# A minibinder against V-type ATP synthase subunit F

The binder covers a largely hydrophobic surface of V-type ATP synthase subunit F from Bacillota, where exposed strands lie between helices. It is a 90-residue minibinder that begins with its first two helices against this patch. All structures and binding changes here are computed by a model, not measured.

Target sequence: MKALVLSDNMDTLTGMRLAGIDGKIIHERSELISELNEIYQKKDIGLVIITESLAEKAKDEISLLKLKKGPPIIIEVPDRQGSRRPPDFLTRYIKESVGIKI

Starting binder: DDDDDDDDFDFFIEMFIELLKQLQRKARRALRRRPLSPSQLLTMLILMQAILEIFKYLEDEVEDDEAEEELEDFGSEGMDFAGALARRLR

Structure prediction before any mutation:
């Protein structure tokens, strides 16, 4: 089981690689959606980390993917601009996603 | 068998916990081995905060006292590490 970071920002990718998380630079919405669909097909990725600025480009599509329940877990994290979400959002998302597995 | 769903959930949770432990260990090693830029420190702090939120959720979901204690110990270590990262960002 692996983690993957998707970011529009090389500094985030470089920082995540220090923790052993591979990733891709993505700037376009269509590229993000394509990558996410490939990730769901591979089944070897348990955690996907997406910077909030990139995730905003495909907010609806990401929300639909989170409804699929099961790996990978998708986490949106703040980039250099700071967090834009409620403090307990990640905890609520984990409860909704992890409770149902094949 | 009536435990099949519980086994699949437990297996995923165990694999996921191991992934998160591995990420925290690698982040700690990176911080010890070389100076990090402010951007890299911020990114690593954000990652550790996300990991800690996930562990807090998992701690609430496990019923095994031994597994719960292990999660608490790991979470405590993660909180210390996040504090160290935040101090360096200042």
């Amino acid at each position: 089981m692996k983690a993957l970071v998707l970011s529009d920002n090389m500094d985030t990718l470089t920082g995540m690689r220090l923790a052993g998380i591979d990733g891709k630079i993505i700037h376009e919405r269509s590229e993000l959606i394509s990558e996410l669909n490939e990730i769901y097909q591979k089944k070897d990725i348990g955690l996907v980390i997406i910077t909030e600025s990139l995730a905003e480009k495909a907010k609806d599509e990401i929300s639909l993917l989170k409804l699929k329940k099961g790996p990978p877990i998708i986490i949106e994290v703040p980039d250099r601009q700071g967090s834009r979400r409620p403090p307990d959002f990640l905890t609520r998302y984990i409860k909704e996603s992890v409770g149902i597995k094949i | 068998d009536d435990d099949d769903d519980d086994d699949d959930f437990d297996f995923f949770i165990e694999m996921f916990i191991e992934l998160l432990k591995q990420l925290q260990r690698k982040a700690r090693r990176a911080l010890r081995r070389r100076p990090l830029s402010p951007s890299q420190l911020l990114t690593m702090l954000i990652l550790m905060q996300a990991i800690l939120e996930i562990f807090k959720y998992l701690e609430d979901e496990v019923e095994d006292d031994e597994a719960e204690e292990e999660l608490e110990d790991f979470g405590s270590e993660g909180m210390d590490f996040a504090g160290a990262l935040a101090r360096r960002l200042r």

Each design makes substitutions in the baseline, the best binder so far.

## Design 1

How do F16→D, L20→M and I46→L alter the predicted interaction with the target?

Prediction: It is greatly diminished, with no reliable pose. In the baseline, F16 on helix 1 rests on target M1, L47 and I73. Burying a charged aspartate there is probably costly, though the other substitutions may contribute.

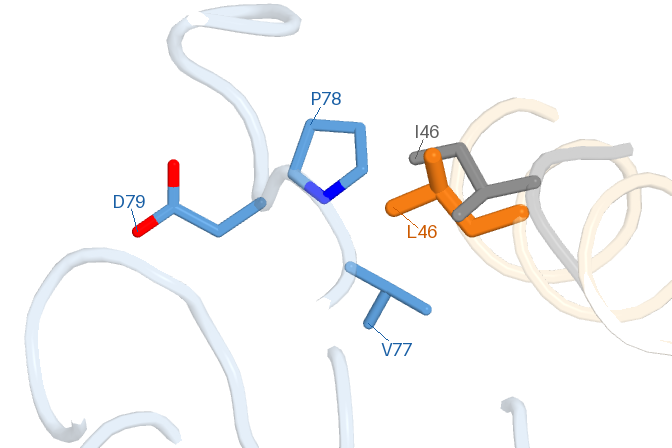
I46→L near target V77 and P78, overlaid on the earlier pose, with the old side chain gray, the new one orange and target residues blue. Only one of the repeated predictions is pictured each time, with dashes for its possible hydrogen bonds; the text counts only contacts that most of the models share.

## Design 2

True or false: the variant with L20→Q, K26→M, L36→F and I46→A would outperform the baseline.

Prediction: False, it would underperform, and its placement is uncertain. Baseline K26 meets target A19, loop residue L36 meets target L18, and I46 on helix 2 covers target V77 and P78. Alanine may be too short for that last job.

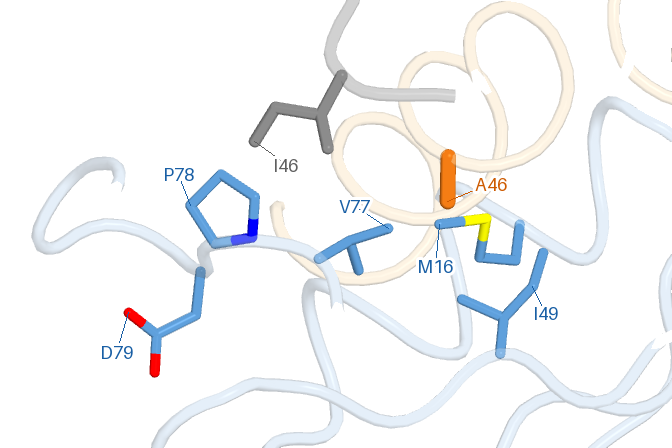
I46→A near target V77 and P78, overlaid on the earlier pose.

## Design 3

Is the variant with F12→E, L23→I and Y57→H a stronger or weaker binder?

Prediction: Much stronger, and it becomes the baseline. The pose shifts. F12 lay against target M1, P71, I73 and V98, whereas E12 keeps only P71. I23 retains target I21. H57 gives up tyrosine's packing on target I94 and K95 and its backbone hydrogen bond to K95. These losses do not explain the gain; shedding bulky rings may let the helices settle better.

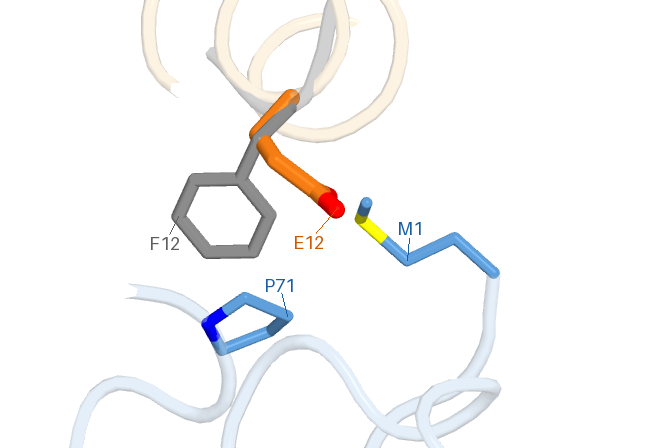
F12→E near target M1 and P71, with the old binder overlaid on the new pose.

## Design 4

What do I46→M and L47→I do to the interaction?

Prediction: It is diminished. M46 adds target P78 to V77, but residue 47 leaves target M16 and I21 for I49 and V77. The binder shifts, and its K26, Q40 and T43 lose contacts along the target helix bearing G15, L18 and A19. Leucine's shape may suit position 47 better than isoleucine's early branch.

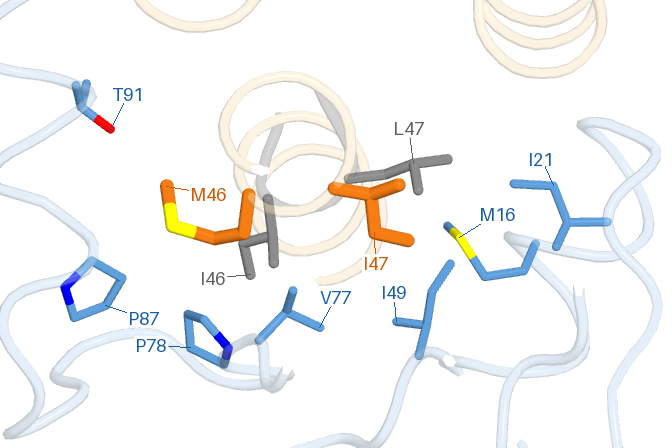
I46→M and L47→I among target M16, I21, I49 and V77.

## Design 5

True or false: L45→W with A50→E would beat the baseline.

Prediction: False, it would fall short. Neither residue at 45 holds a target contact. A50 grazes target I75 and V77, while E50 presses on I75 and L90, plausibly an awkward setting for a charge. In the shifted pose, binder Q40 gains a hydrogen bond to target D11, but binder L47 loses target I21.

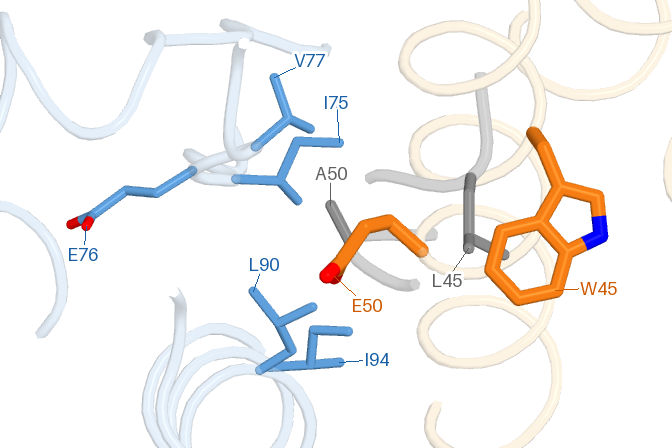
A50→E and L45→W near target I75, V77 and L90.

## Design 6

Do E12→Y, L20→M, L45→V and L52→F make a stronger or weaker binder?

Prediction: Much weaker. Y12 keeps target P71, adds M1 and hydrogen-bonds to the G46 backbone. M20 sits more firmly on target L47, while positions 45 and 52 stay off the target. The added contacts do not explain the loss, although a ring at 12 again accompanies a different, less favored pose.

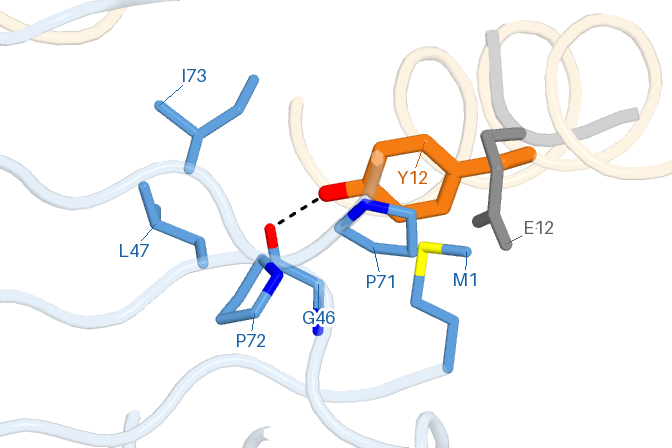
E12→Y near target M1, G46 and P71.

## Design 7

How do L47→Y and M79→N affect the interaction?

Prediction: It is sharply diminished, and no dependable pose emerges. Binder L47 normally nestles against target M16 and I21, where tyrosine may be too large and polar. M79 on helix 3 also touches target S97 in the baseline, so either substitution could matter.

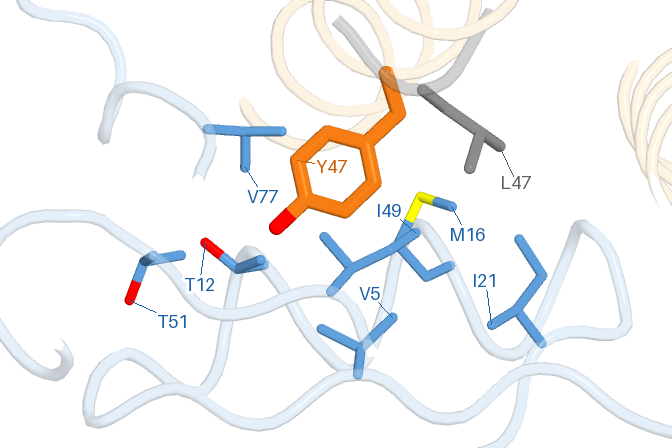
L47→Y near target M16, I21 and I49.

## Design 8

True or false: D8→I, T43→V, M44→L and G75→Q together would improve on the baseline.

Prediction: True, and all four carry forward. As the pose shifts, V43 keeps target G15 and M16 and adds T12. Exchanging threonine's hydroxyl for a methyl plausibly suits this nonpolar spot, though the effect is not isolated. L44 only brushes target L18, which M44 leaned on. Positions 8 and 75 have no lasting target contact.

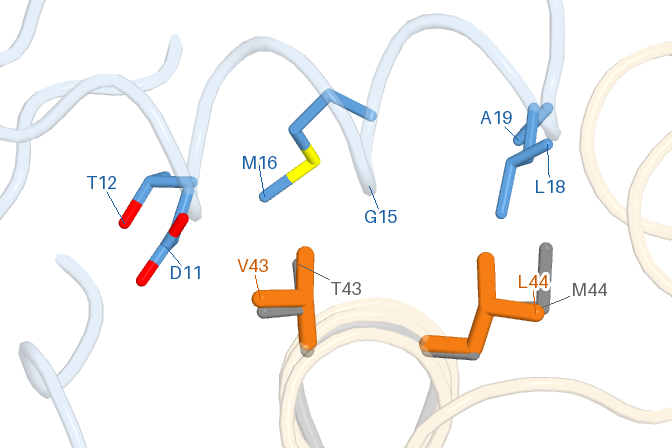
T43→V and M44→L near target T12, G15, M16 and L18, with the old binder overlaid on the new pose.

## Design 9

Is binding stronger or weaker with F11→Y, A30→L and Q40→T?

Prediction: Far weaker. F11 on helix 1 lies against target P71, I73 and V98, but Y11 loses them all in a shifted pose, perhaps because its hydroxyl resists burial. L30 still meets target L18, while the shorter T40 scarcely reaches it.

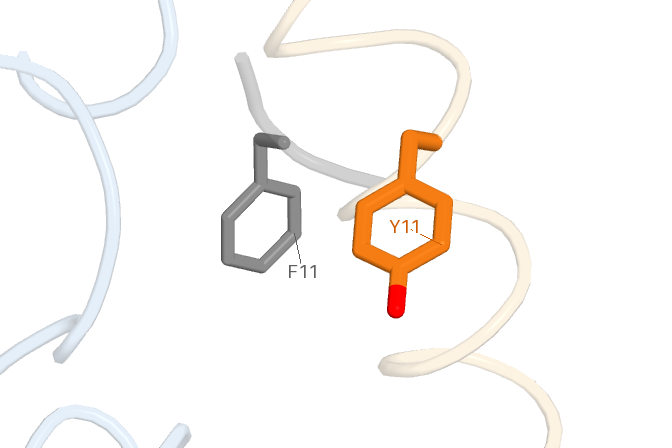
F11→Y, with the old binder overlaid on the new pose and no target residue close enough to draw.

## Design 10

How does the interaction respond to F9→T and L47→A?

Prediction: It is greatly diminished. T9 loses phenylalanine's contact with target G70. A47 only skims target M16 and lets go of I21, probably leaving a hollow. The binder moves, and its K26, Q40 and L42 lose target A19, L18 and R80, respectively.

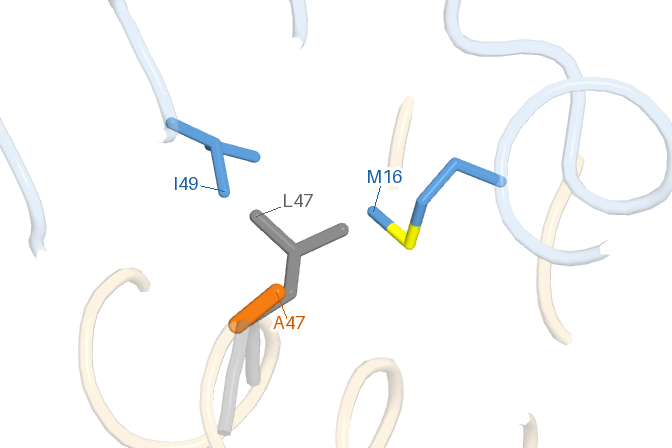
L47→A near target M16 and I49, with the old binder overlaid on the new pose.

## Design 11

True or false: the variant with D10→S, I13→L, Q40→E and I46→L would outperform the baseline.

Prediction: False, the two would roughly tie, so the baseline stays. S10 drops a faint contact with target K101, residue 13 trades target V98 for I102, and E40 still meets target L18. L46 keeps target P78 but loses V77. These swaps largely preserve size and appear tolerable together.

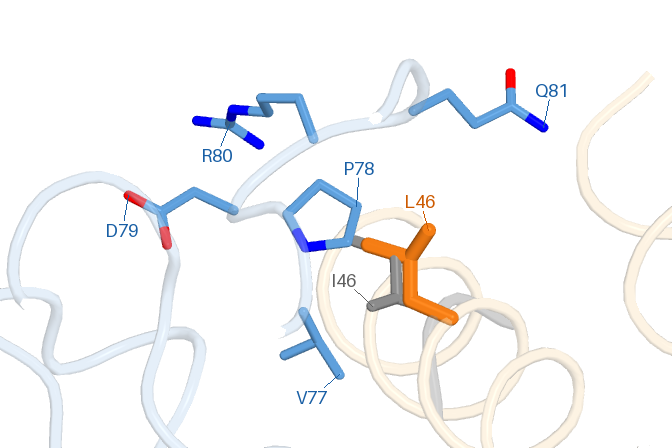
I46→L near target V77 and P78.

## Design 12

Do L19→Q, Q40→Y and A50→E strengthen or weaken binding?

Prediction: They weaken it greatly, leaving the pose unresolved. Baseline L19 on helix 1 covers target M1, K2 and A3, and A50 faces target I75 and V77. Polar groups may suit neither site, and tyrosine could crowd target L18.

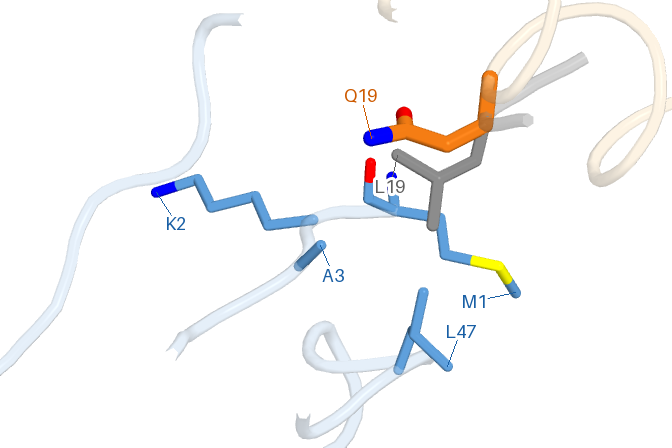
L19→Q near target M1, K2 and A3, overlaid on the earlier pose.

## Design 13

How do L36→E and L44→F change the interaction?

Prediction: It is much diminished. E36 loses the loop's hold on target L18. F44 still grazes target G15 and A19 but also misses L18, and the shifted binder's E53 leaves target L90. Uncovering the greasy L18 is a plausible cause.

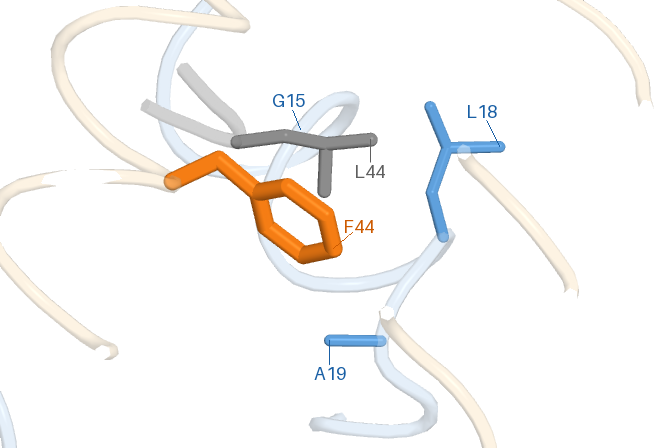
L44→F near target G15, L18 and A19.

## Design 14

True or false: F11→Y, L42→Y and L58→H would surpass the baseline.

Prediction: False, they would do worse. The pose shifts and Y11 again loses target P71, I73 and V98, echoing design 9. Y42 keeps leucine's contact with target R80, while residue 58 exchanges a light touch on target I94 for one on I73.

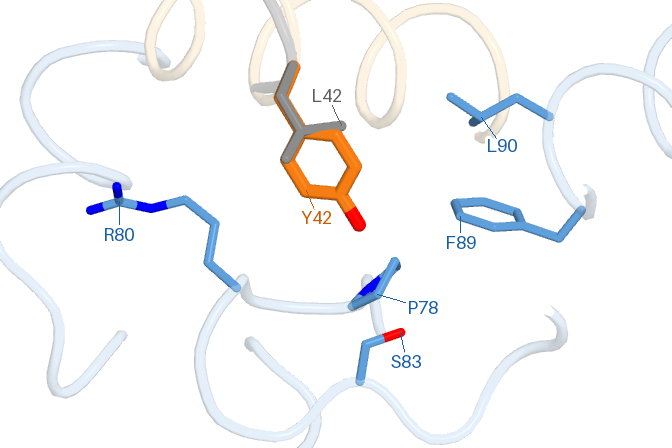
L42→Y near target P78 and R80, with the old binder overlaid on the new pose.

## Design 15

Is the variant with F9→E, L20→D and H57→S a stronger or weaker binder?

Prediction: Much weaker, with no trustworthy pose. In the current baseline, H57 rests on target L90 and T91 and hydrogen-bonds to T91, which serine may be too short to reach. D20 would put a charge beside target L47, and E9 replaces the ring touching target G70.

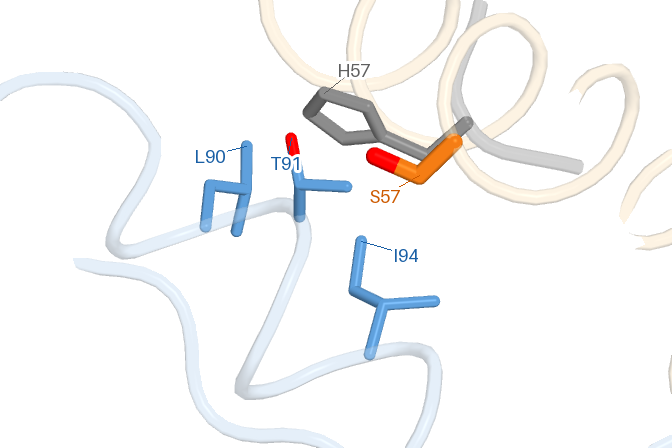
H57→S near target L90, T91 and I94, overlaid on the earlier pose.

## Design 16

What effect do E59→I and D80→A have on the interaction?

Prediction: It is enhanced, and this becomes the baseline. Neither position, on helices 2 and 3, steadily touches the target before or after. Elsewhere, binder L42 gains target Q81 and binder L44 settles onto target L18. The benefit seems indirect, perhaps from easing charge repulsion within this acidic binder.

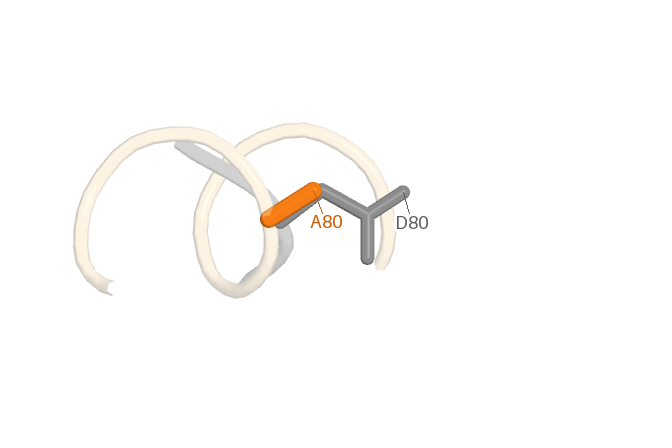
D80→A, with no target residue close enough to draw.

## Design 17

True or false: E12→D, L19→Q, K26→R and I46→L would outdo the baseline.

Prediction: False, they would do far worse. Q19 hydrogen-bonds to the backbone of target M1 and K2 but loses leucine's packing on M1, A3 and G46. Binder M15 and F16 also leave target M1, suggesting the bonds cannot replace nonpolar cover. D12 stays marginal, R26 retains target A19, and L46 keeps target P78 without V77 or R80.

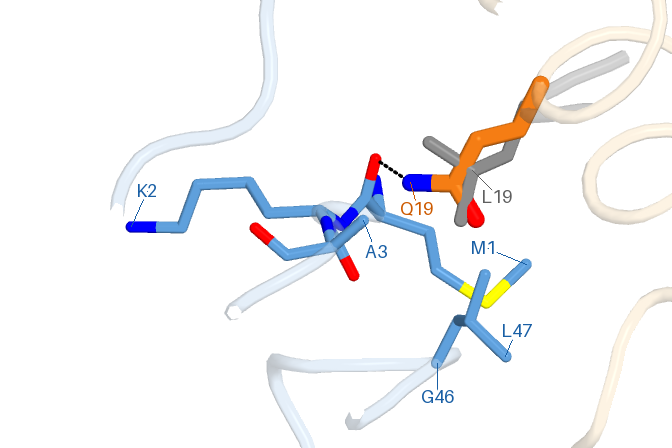
L19→Q near target M1, K2, A3 and G46.

## Design 18

Is binding stronger or weaker with I13→P, L20→P, I46→A and E61→A?

Prediction: Far weaker, and the placement is unreliable. I13, L20 and E61 have little or no target contact, but prolines probably disrupt helix 1. Alanine also removes the side chain spanning target V77, P78 and R80.

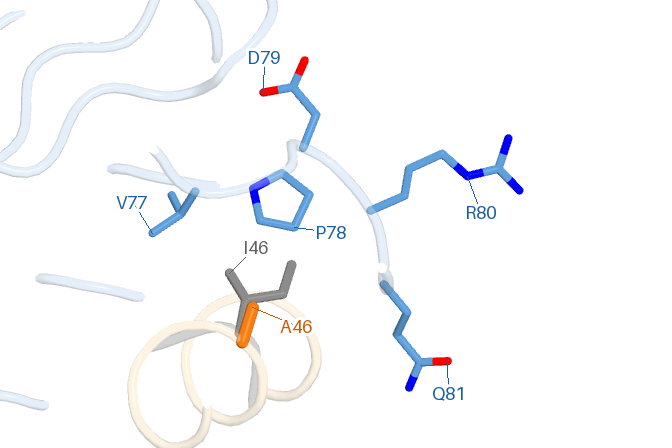
I46→A near target V77, P78 and R80, overlaid on the earlier pose.

## Design 19

How do F9→Q, F16→L, I23→V and L45→V alter the interaction?

Prediction: It is greatly diminished. L16 keeps target M1 and I73 but loses G46 and L47, suggesting it underfills the site. V23 retains target I21, position 9 remains free, and V45 loses a slight touch on target Q81. The pose shifts, loosening helix 2 from target T12 and L18.

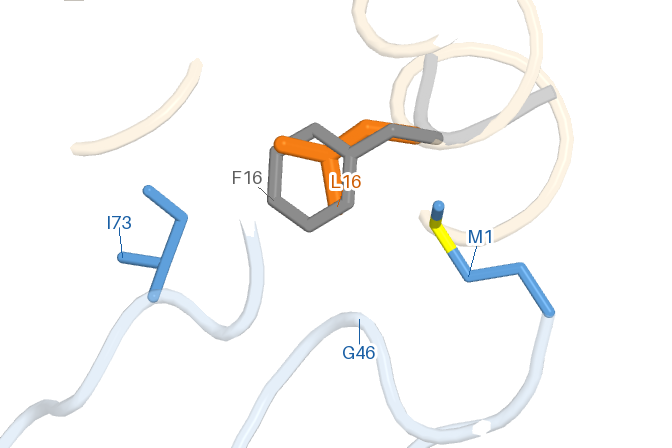
F16→L near target M1, G46 and I73, with the old binder overlaid on the new pose.

## What does this target want from a binder?

The best overall is design 16, which inherits the substitutions of designs 3 and 8. It is predicted to bind far better than the start, with a confidently modelled interface.

Final binder: DDDDDDDIFDFEIEMFIELLKQIQRKARRALRRRPLSPSQLLVLLILMQAILEIFKHLIDEVEDDEAEEELEDFQSEGMAFAGALARRLR

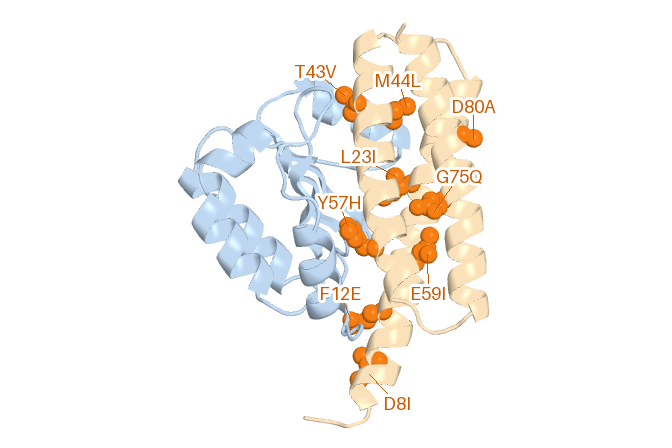
The final complex, with the target pale blue, the binder pale orange and side chains differing from the start as orange spheres.

Because substitutions come in groups, individual preferences are inferences. On helix 1, the predictions favor nonpolar M15, F16 and L19 around target M1, with a full aromatic ring at 16, and aliphatic I23 against target I21.

On helix 2, they favor valine at 43 against target T12, G15 and M16, isoleucine or possibly leucine at 46 by target P78, and leucine at 47 against target M16 and I21. Binder A30, L36, Q40 and L44 surround target L18, while I54 and H57 cover target I94. Position 50 seems best kept small, and removing acidic side chains away from the interface may help.

The predictions disfavor polar or charged residues at 16, 19, 20, 36 and 50, alanine at 46, any tested replacement at 47, tyrosine at 11, aromatic rings at 12 and prolines within helix 1. Extra hydrogen bonds do not appear to make up for lost hydrophobic fit.